User: Here is a nanobody designed against bacterial ferrous iron transport protein A. How does it sit?

Target: MDKKSAQNIEKPDTGSKSPESLKPLSDLPRESRAIVRYLRGGRGFSARLASMGVTPGVEVTVLQNFGRGPMIVTVRDTRIALGRGEAHKVLVEAL

Starting binder: QVQLQESGGGLVQAGGSLRLSCAASGQTFSVKIMGWFRQAPGKEREFVALILLAWDYGYYADSVQGRFTISRDNAETTVYLQMNSLKPEDTAVYYCAASLNLILDDPKYYDYWGQGTQVTVSS

Here is the predicted structure of the unmutated complex.
């Protein structure tokens, strides 16, 4: 099968850790620290997250993740809520 | 444009309860958070409780956790703050606030505010 059966795995930036070290923000437990590396959503998703400070290169700290309901994180001393589907699309490097 | 009107404040003895209400009107479909802040004389306005409307999920300041409960009616236009086991340090003007984003407990990110309702807890 040709290119239409794409296995689209976004590669990390030059100088970043390998793809094995990246995981969805939604997988991180409370008190985890991580660096945002990729946003796997459309233009509107990325713009909305950027408006709350969630952009590649920023550090996030997980304040709440019980596996259901909203996920709560700190970004630059600002607390924000993310839906679980949104947090799944934020790929991070755990610290 | 969102308008917020608080009610339910008053004087109560320590250990008692009050229920605050906040009615929202106007373009309420864009609101993502409704919440409560309070300000005691000589102090900065502080976060009390909020509800994330998409998840019907309450989030509370540590000082009120377990004593206060935030909820909303099914008509989606009124939010309630049930305040139990009240203490004199809960005395403050309570403000309803609404936000169009998901930035939680910082008052500078809230777009709309009520005029406040006084809660006084006597010892």
């Amino acid at each position: 099968m040709d290119k239409k059966s794409a296995q689209n795995i976004e590669k990390p930036d030059t100088g970043s850790k390998s793809p094995e070290s990246l995981k969805p923000l939604s997988d991180l437990p409370r008190e985890s620290r991580a660096i945002v590396r990729y946003l796997r959503g459309g233009r509107g998703f990325s713009a909305r997250l950027a408006s709350m400070g969630v952009t590649p290169g920023v550090e996030v700290t997980v304040l709440q993740n019980f596996g259901r309901g909203p996920m709560i994180v700190t970004v630059r001393d600002t607390r924000i809520a993310l839906g679980r589907g949104e947090a799944h699309k934020v790929l991070v490097e755990a610290l | 444009q969102v308008q917020l009107q608080e009610s339910g404040g008053g004087l109560v003895q320590a250990g008692g309860s009050l229920r605050l209400s906040c009615a929202a009107s106007g373009q309420t479909f864009s609101v993502k958070i409704m919440g409560w802040f309070r300000q005691a004389p000589g102090k900065e306005r502080e976060f009390v409780a909020l509800i994330l409307l998409a998840w019907d999920y309450g989030y509370y300041a540590d000082s009120v956790q377990g004593r206060f409960t935030i909820s909303r009616d099914n008509a989606e236009t009124t939010v309630y703050l049930q305040m139990n086991s009240l203490k004199p340090e809960d005395t403050a003007v309570y403000y309803c606030a609404a936000s169009l984003n998901l930035i939680l407990d910082d008052p500078k990110y809230y777009d709309y505010w009520g005029q406040g309702t006084q809660v006084t807890v006597s010892s």

Model: Every structure and outcome here is a computed prediction, with no assay behind it. Numbering is sequential along each chain, not an antibody scheme.

In the binder's CDR3, Leu102 and Leu104 form backbone hydrogen bonds with target strand residues Ala81 and Arg79. Binder Ile103 touches target Thr78, and Asp105 forms a salt bridge with target Arg79. In CDR2, Leu52, Trp55 and Tyr57 surround target Pro70, while Tyr59 rests on target Ile72.

User: What does Leu52Phe/Tyr57Trp/Ile103Val do to binding?

Model: Predicted binding weakens. Binder Phe52 keeps the same partners, and Val103 gains target Met52 and Ile80. Trp57 spreads over target Phe66 and the Pro70 loop but loses the hydrogen bond to Gln64. No single swap can be blamed.

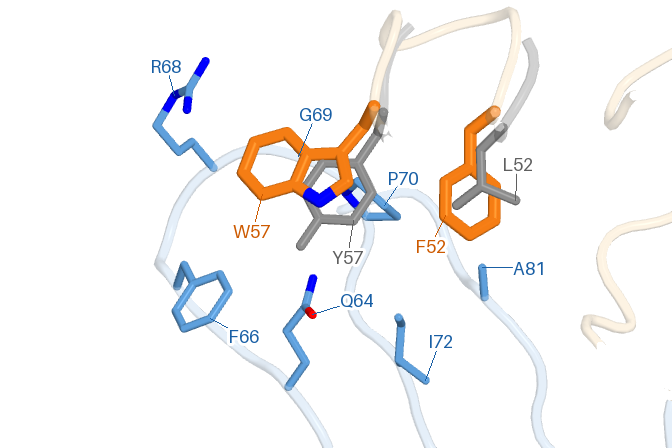
Tyr57Trp and Leu52Phe near target Gln64, Pro70 and Ala81, with old side chains gray, new ones orange and target residues blue. Each close-up shows one of several predicted models, with close polar atoms joined by dashes; the text follows the consensus of the predictions, so the two can differ.

User: How does Asp105Glu rank against the start?

Model: It appears stronger and becomes the current lead. The salt bridge to target Arg79 persists, and glutamate's extra methylene may let the charges meet more comfortably.

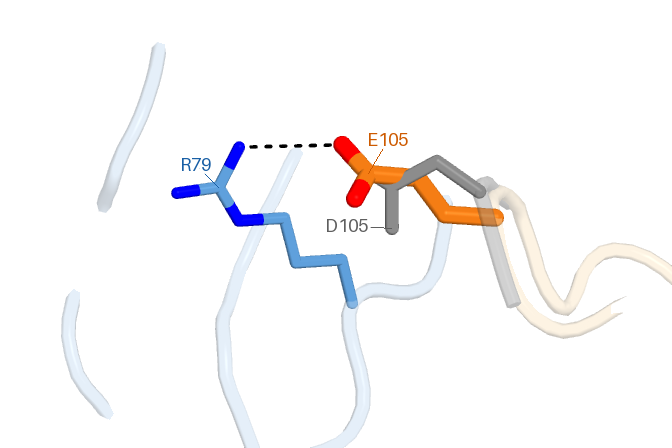
Asp105Glu with target Arg79.

User: Is the effect of Leu102Gln/Ile103Val/Leu104Ile positive, negative or null?

Model: Negative, by prediction. Binder Gln102 adds hydrogen bonds to target Glu86 and the Ala81 backbone but stops packing on Ala81. Val103 gains contacts, while Ile104 loses target Ile80. The additions may not repay the leucines' lost packing.

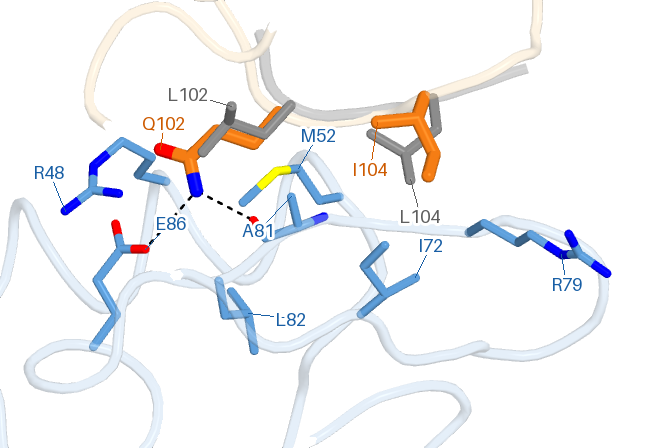
Leu102Gln and Leu104Ile near target Ile72, Arg79, Ala81 and Glu86.

User: Would binding drop with Tyr57Gly/Tyr59Gly/Leu102Tyr?

Model: Yes, it is predicted to drop sharply, and no reliable pose emerges. The glycines remove rings that hydrogen-bond to target Gln64 and Arg79 in the current lead, and tyrosine may crowd target Ala81.

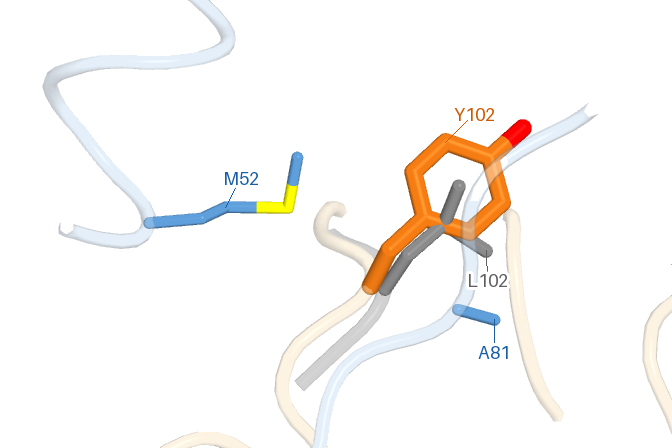
Leu102Tyr, overlaid on the earlier pose, near target Met52 and Ala81.

User: How would Tyr59Phe/Leu102Val/Leu104Tyr change engagement?

Model: Modelled engagement weakens greatly, with no dependable placement. Binder Phe59 lacks the hydroxyl that reached target Arg79, and both leucines on the target strand change shape, possibly disturbing the backbone pairing.

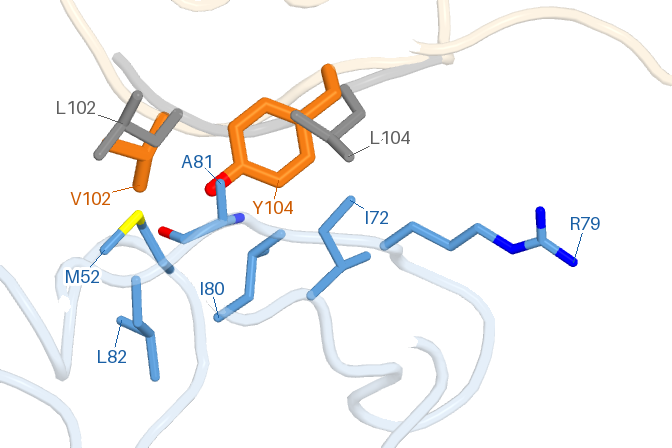
Leu104Tyr and Leu102Val, overlaid on the earlier pose, near target Ile72, Arg79 and Ala81.

User: What follows from Trp55Asn/Leu102Ile/Leu104Lys?

Model: Predicted binding becomes far weaker, and the pose is uncertain. The binder loses its broad ring over target Gly69, Pro70, Leu82 and Gly83. Lys104 also brings positive charge to a hydrophobic spot beside target Arg79, a likely mismatch.

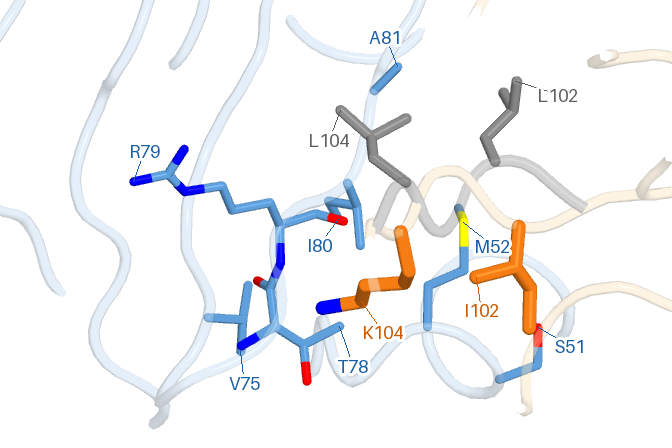
Leu104Lys and Leu102Ile, overlaid on the earlier pose, near target Arg79, Ile80 and Ala81.

User: Which binds more strongly, Ser30Gly/Tyr57Asn or the current lead?

Model: They look about equivalent in the predictions, so the lead stays. Binder position 30 has no steady contact either way. Asn57 keeps target Pro70 but gives up Gln64 and Phe66.

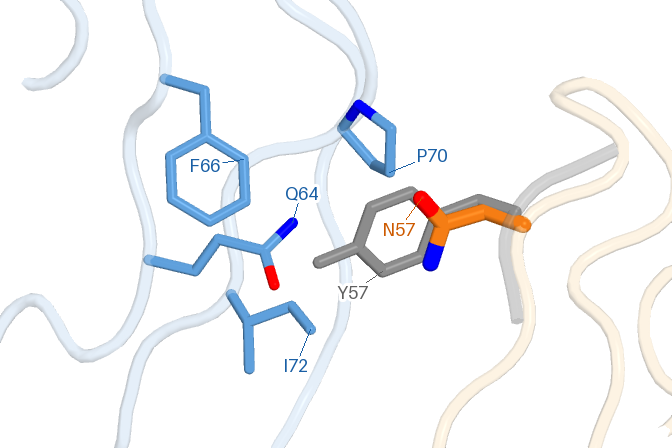
Tyr57Asn near target Gln64, Phe66 and Pro70.

User: Which way does Tyr57Asn/Glu105Asp move affinity?

Model: The predicted effect is negative. Binder Asn57 again keeps only target Pro70, and the shorter Asp105 still pairs with target Arg79. Elsewhere, Trp55 loses target Leu82 and Tyr59 gains packing on target Arg79.

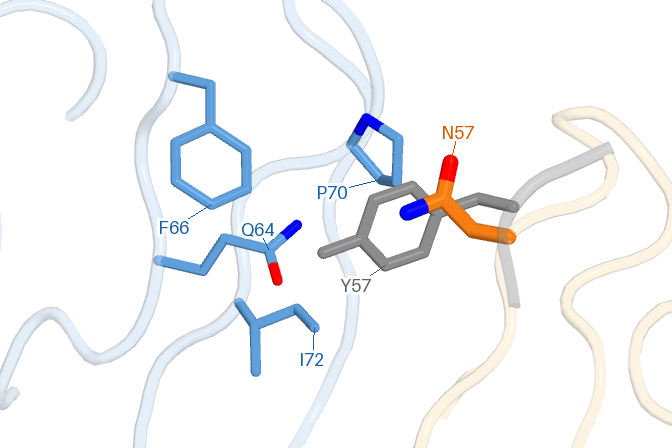
Tyr57Asn beside target Gln64, Phe66, Pro70 and Ile72.

User: Would Tyr57Asn alone lower binding?

Model: No, it is predicted to stay about level, despite losing target Gln64 and Phe66. That points to Glu105Asp as the previous trial's cost, and suggests the lost Gln64 bond alone doesn't explain the first trial. The lead is unchanged.

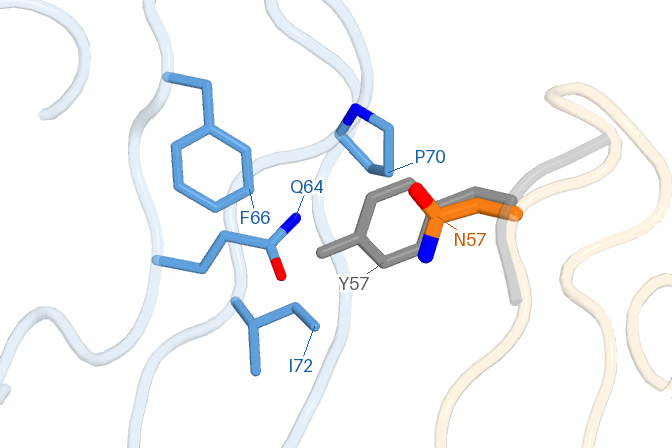
Tyr57Asn with target Gln64, Phe66 and Pro70.

User: What would Trp55Tyr/Leu102Asn/Glu105Asp do to engagement?

Model: It weakens greatly in the model, leaving no trustworthy pose. Besides shortening the binder's acid, it shrinks the ring over target Pro70 and puts a polar group against target Ala81, plausibly loosening both loops.

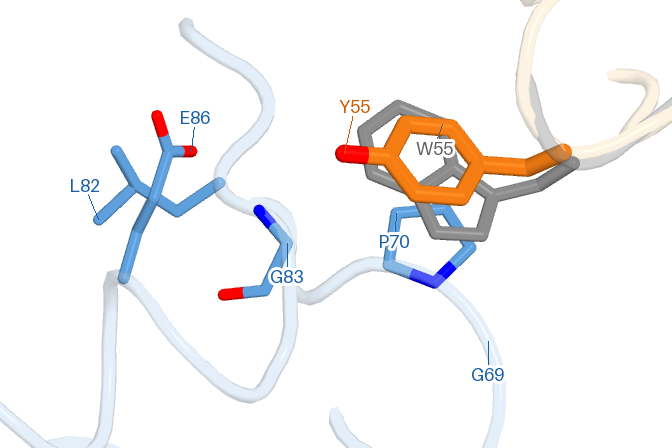
Trp55Tyr near target Gly69, Pro70, Leu82 and Gly83.

User: What consequence does Ser30Gly/Ala54Arg have?

Model: Predicted binding becomes stronger, and both swaps enter the current lead. Binder Gly30 has no steady contact, and Arg54 only grazes target Gly83. Ser30Gly added nothing alongside Tyr57Asn, which hints at the arginine, but the contacts don't explain the gain.

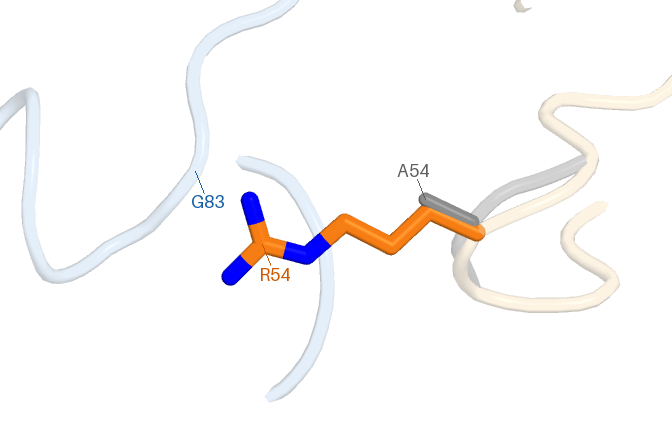
Ala54Arg near target Gly83.

User: How does Leu52Glu/Trp55Glu compare with the current lead?

Model: The lead is predicted to bind far more strongly, and the variant finds no convincing pose. Two acids replace hydrophobic side chains covering target Pro70 and its surroundings, where shedding water is probably costly for a charge.

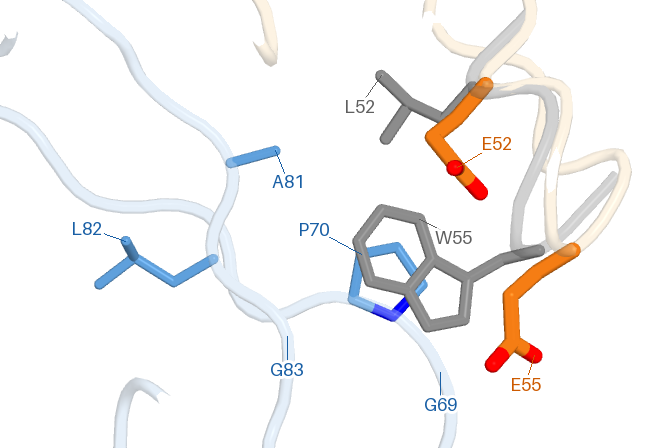
Trp55Glu and Leu52Glu, overlaid on the earlier pose, near target Pro70, Ala81 and Gly83.

User: Is Thr28Ile/Tyr57Asn/Tyr59Trp positive, negative or null?

Model: Roughly null, as computed, so the lead stands. Binder Ile28 has no steady contact, and Asn57 here keeps the bond to target Gln64. Trp59 trades the hydrogen bond to target Arg79 for packing on Leu63, keeping Ile72, perhaps an even exchange.

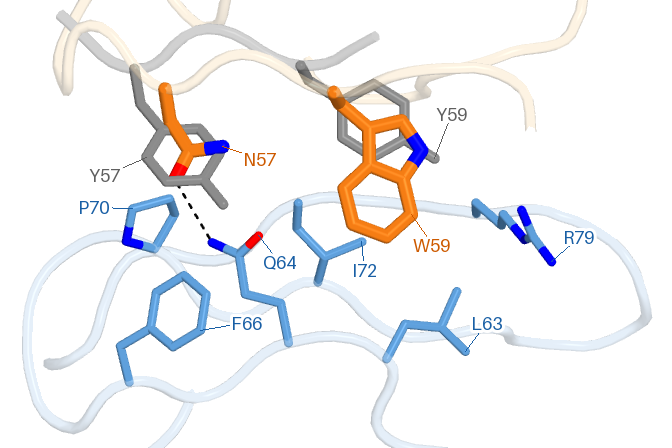
Tyr57Asn and Tyr59Trp near target Leu63, Gln64, Ile72 and Arg79.

User: Does binding fall with Thr28Ile alone?

Model: No, it is expected to stay about level, and the swap isn't kept. Neither side chain at this CDR1 position steadily touches the target.

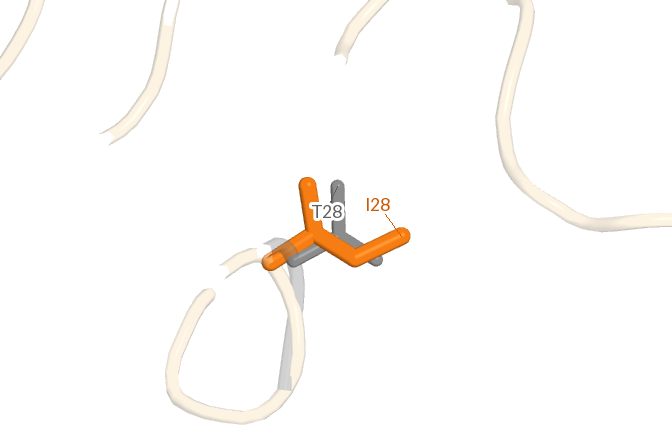
Thr28Ile, with no target residue close enough to draw.

User: How would Phe29Ser affect engagement?

Model: Predicted engagement is essentially unchanged, as is the lead. This CDR1 position also lacks steady contact before and after, though binder Tyr57 gains packing on target Gln64.

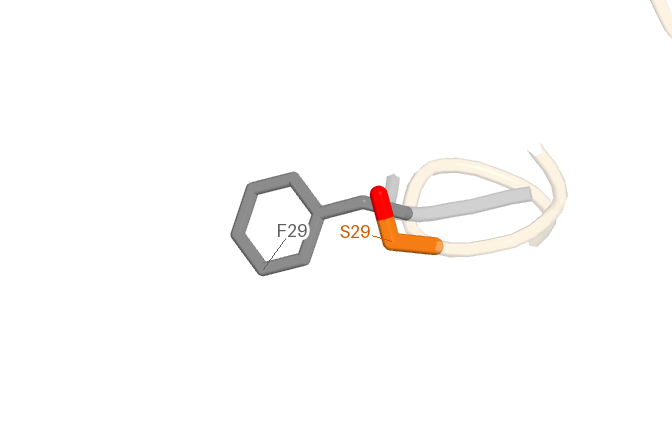
Phe29Ser, with no target residue near enough to show.

User: What does Tyr57Asn/Gly58Pro/Tyr59Trp do to binding?

Model: Predicted binding strengthens, and all three swaps are kept. Binder Asn57 holds target Gln64 and Pro70, while Trp59 again exchanges the bond to target Arg79 for Leu63 packing. That pair was neutral alongside Thr28Ile, which points to Pro58. It has no steady contact but may stiffen CDR2, and it is untested alone.

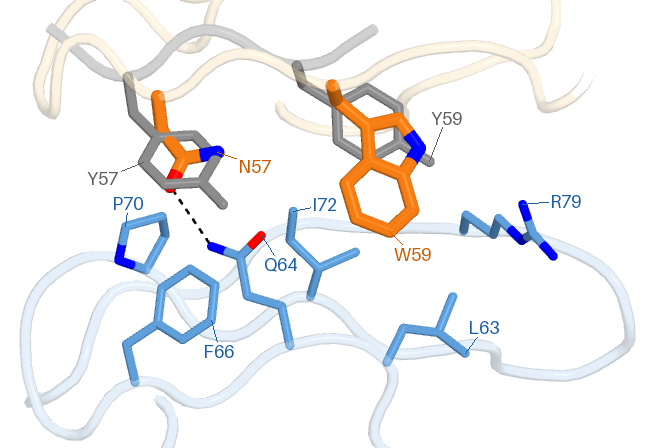
Tyr57Asn and Tyr59Trp beside target Leu63, Gln64, Pro70 and Ile72.

User: Which design is best overall?

Model: This one, carrying Ser30Gly/Ala54Arg/Tyr57Asn/Gly58Pro/Tyr59Trp/Asp105Glu. It is predicted to bind far better than the start, with a confidently modelled interface.

Final binder: QVQLQESGGGLVQAGGSLRLSCAASGQTFGVKIMGWFRQAPGKEREFVALILLRWDNPWYADSVQGRFTISRDNAETTVYLQMNSLKPEDTAVYYCAASLNLILEDPKYYDYWGQGTQVTVSS

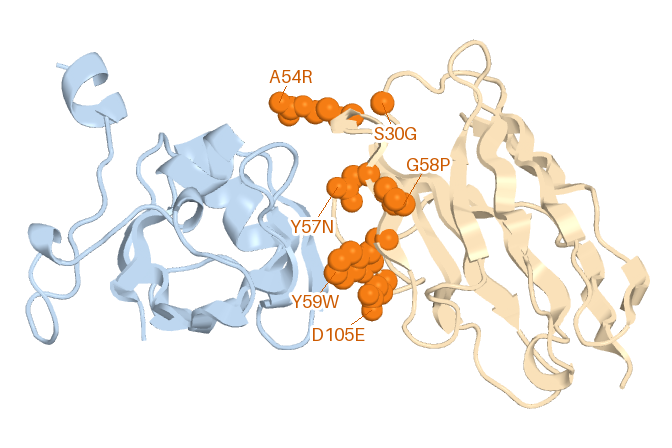
The final complex, target pale blue and binder pale orange, with side chains that differ from the start as orange spheres.

User: What does this target want from a binder?

Model: The predictions favor CDR3 paired backbone to backbone with target Arg79 and Ala81, with leucines at binder 102 and 104, isoleucine at 103 against target Met52, and glutamate over aspartate at 105. In CDR2, they favor hydrophobic Leu52 and Trp55 around target Pro70, tyrosine or asparagine at 57 near target Gln64, and an aromatic at 59 over target Ile72. Binder Arg54 and Pro58 help in the combinations tried, while the CDR1 swaps seem to matter little.

They disfavor putting charge into the hydrophobic contacts, stripping the CDR2 rings, or replacing Trp55, Leu102 or Leu104, though those swaps always came in groups, so individual blame is uncertain.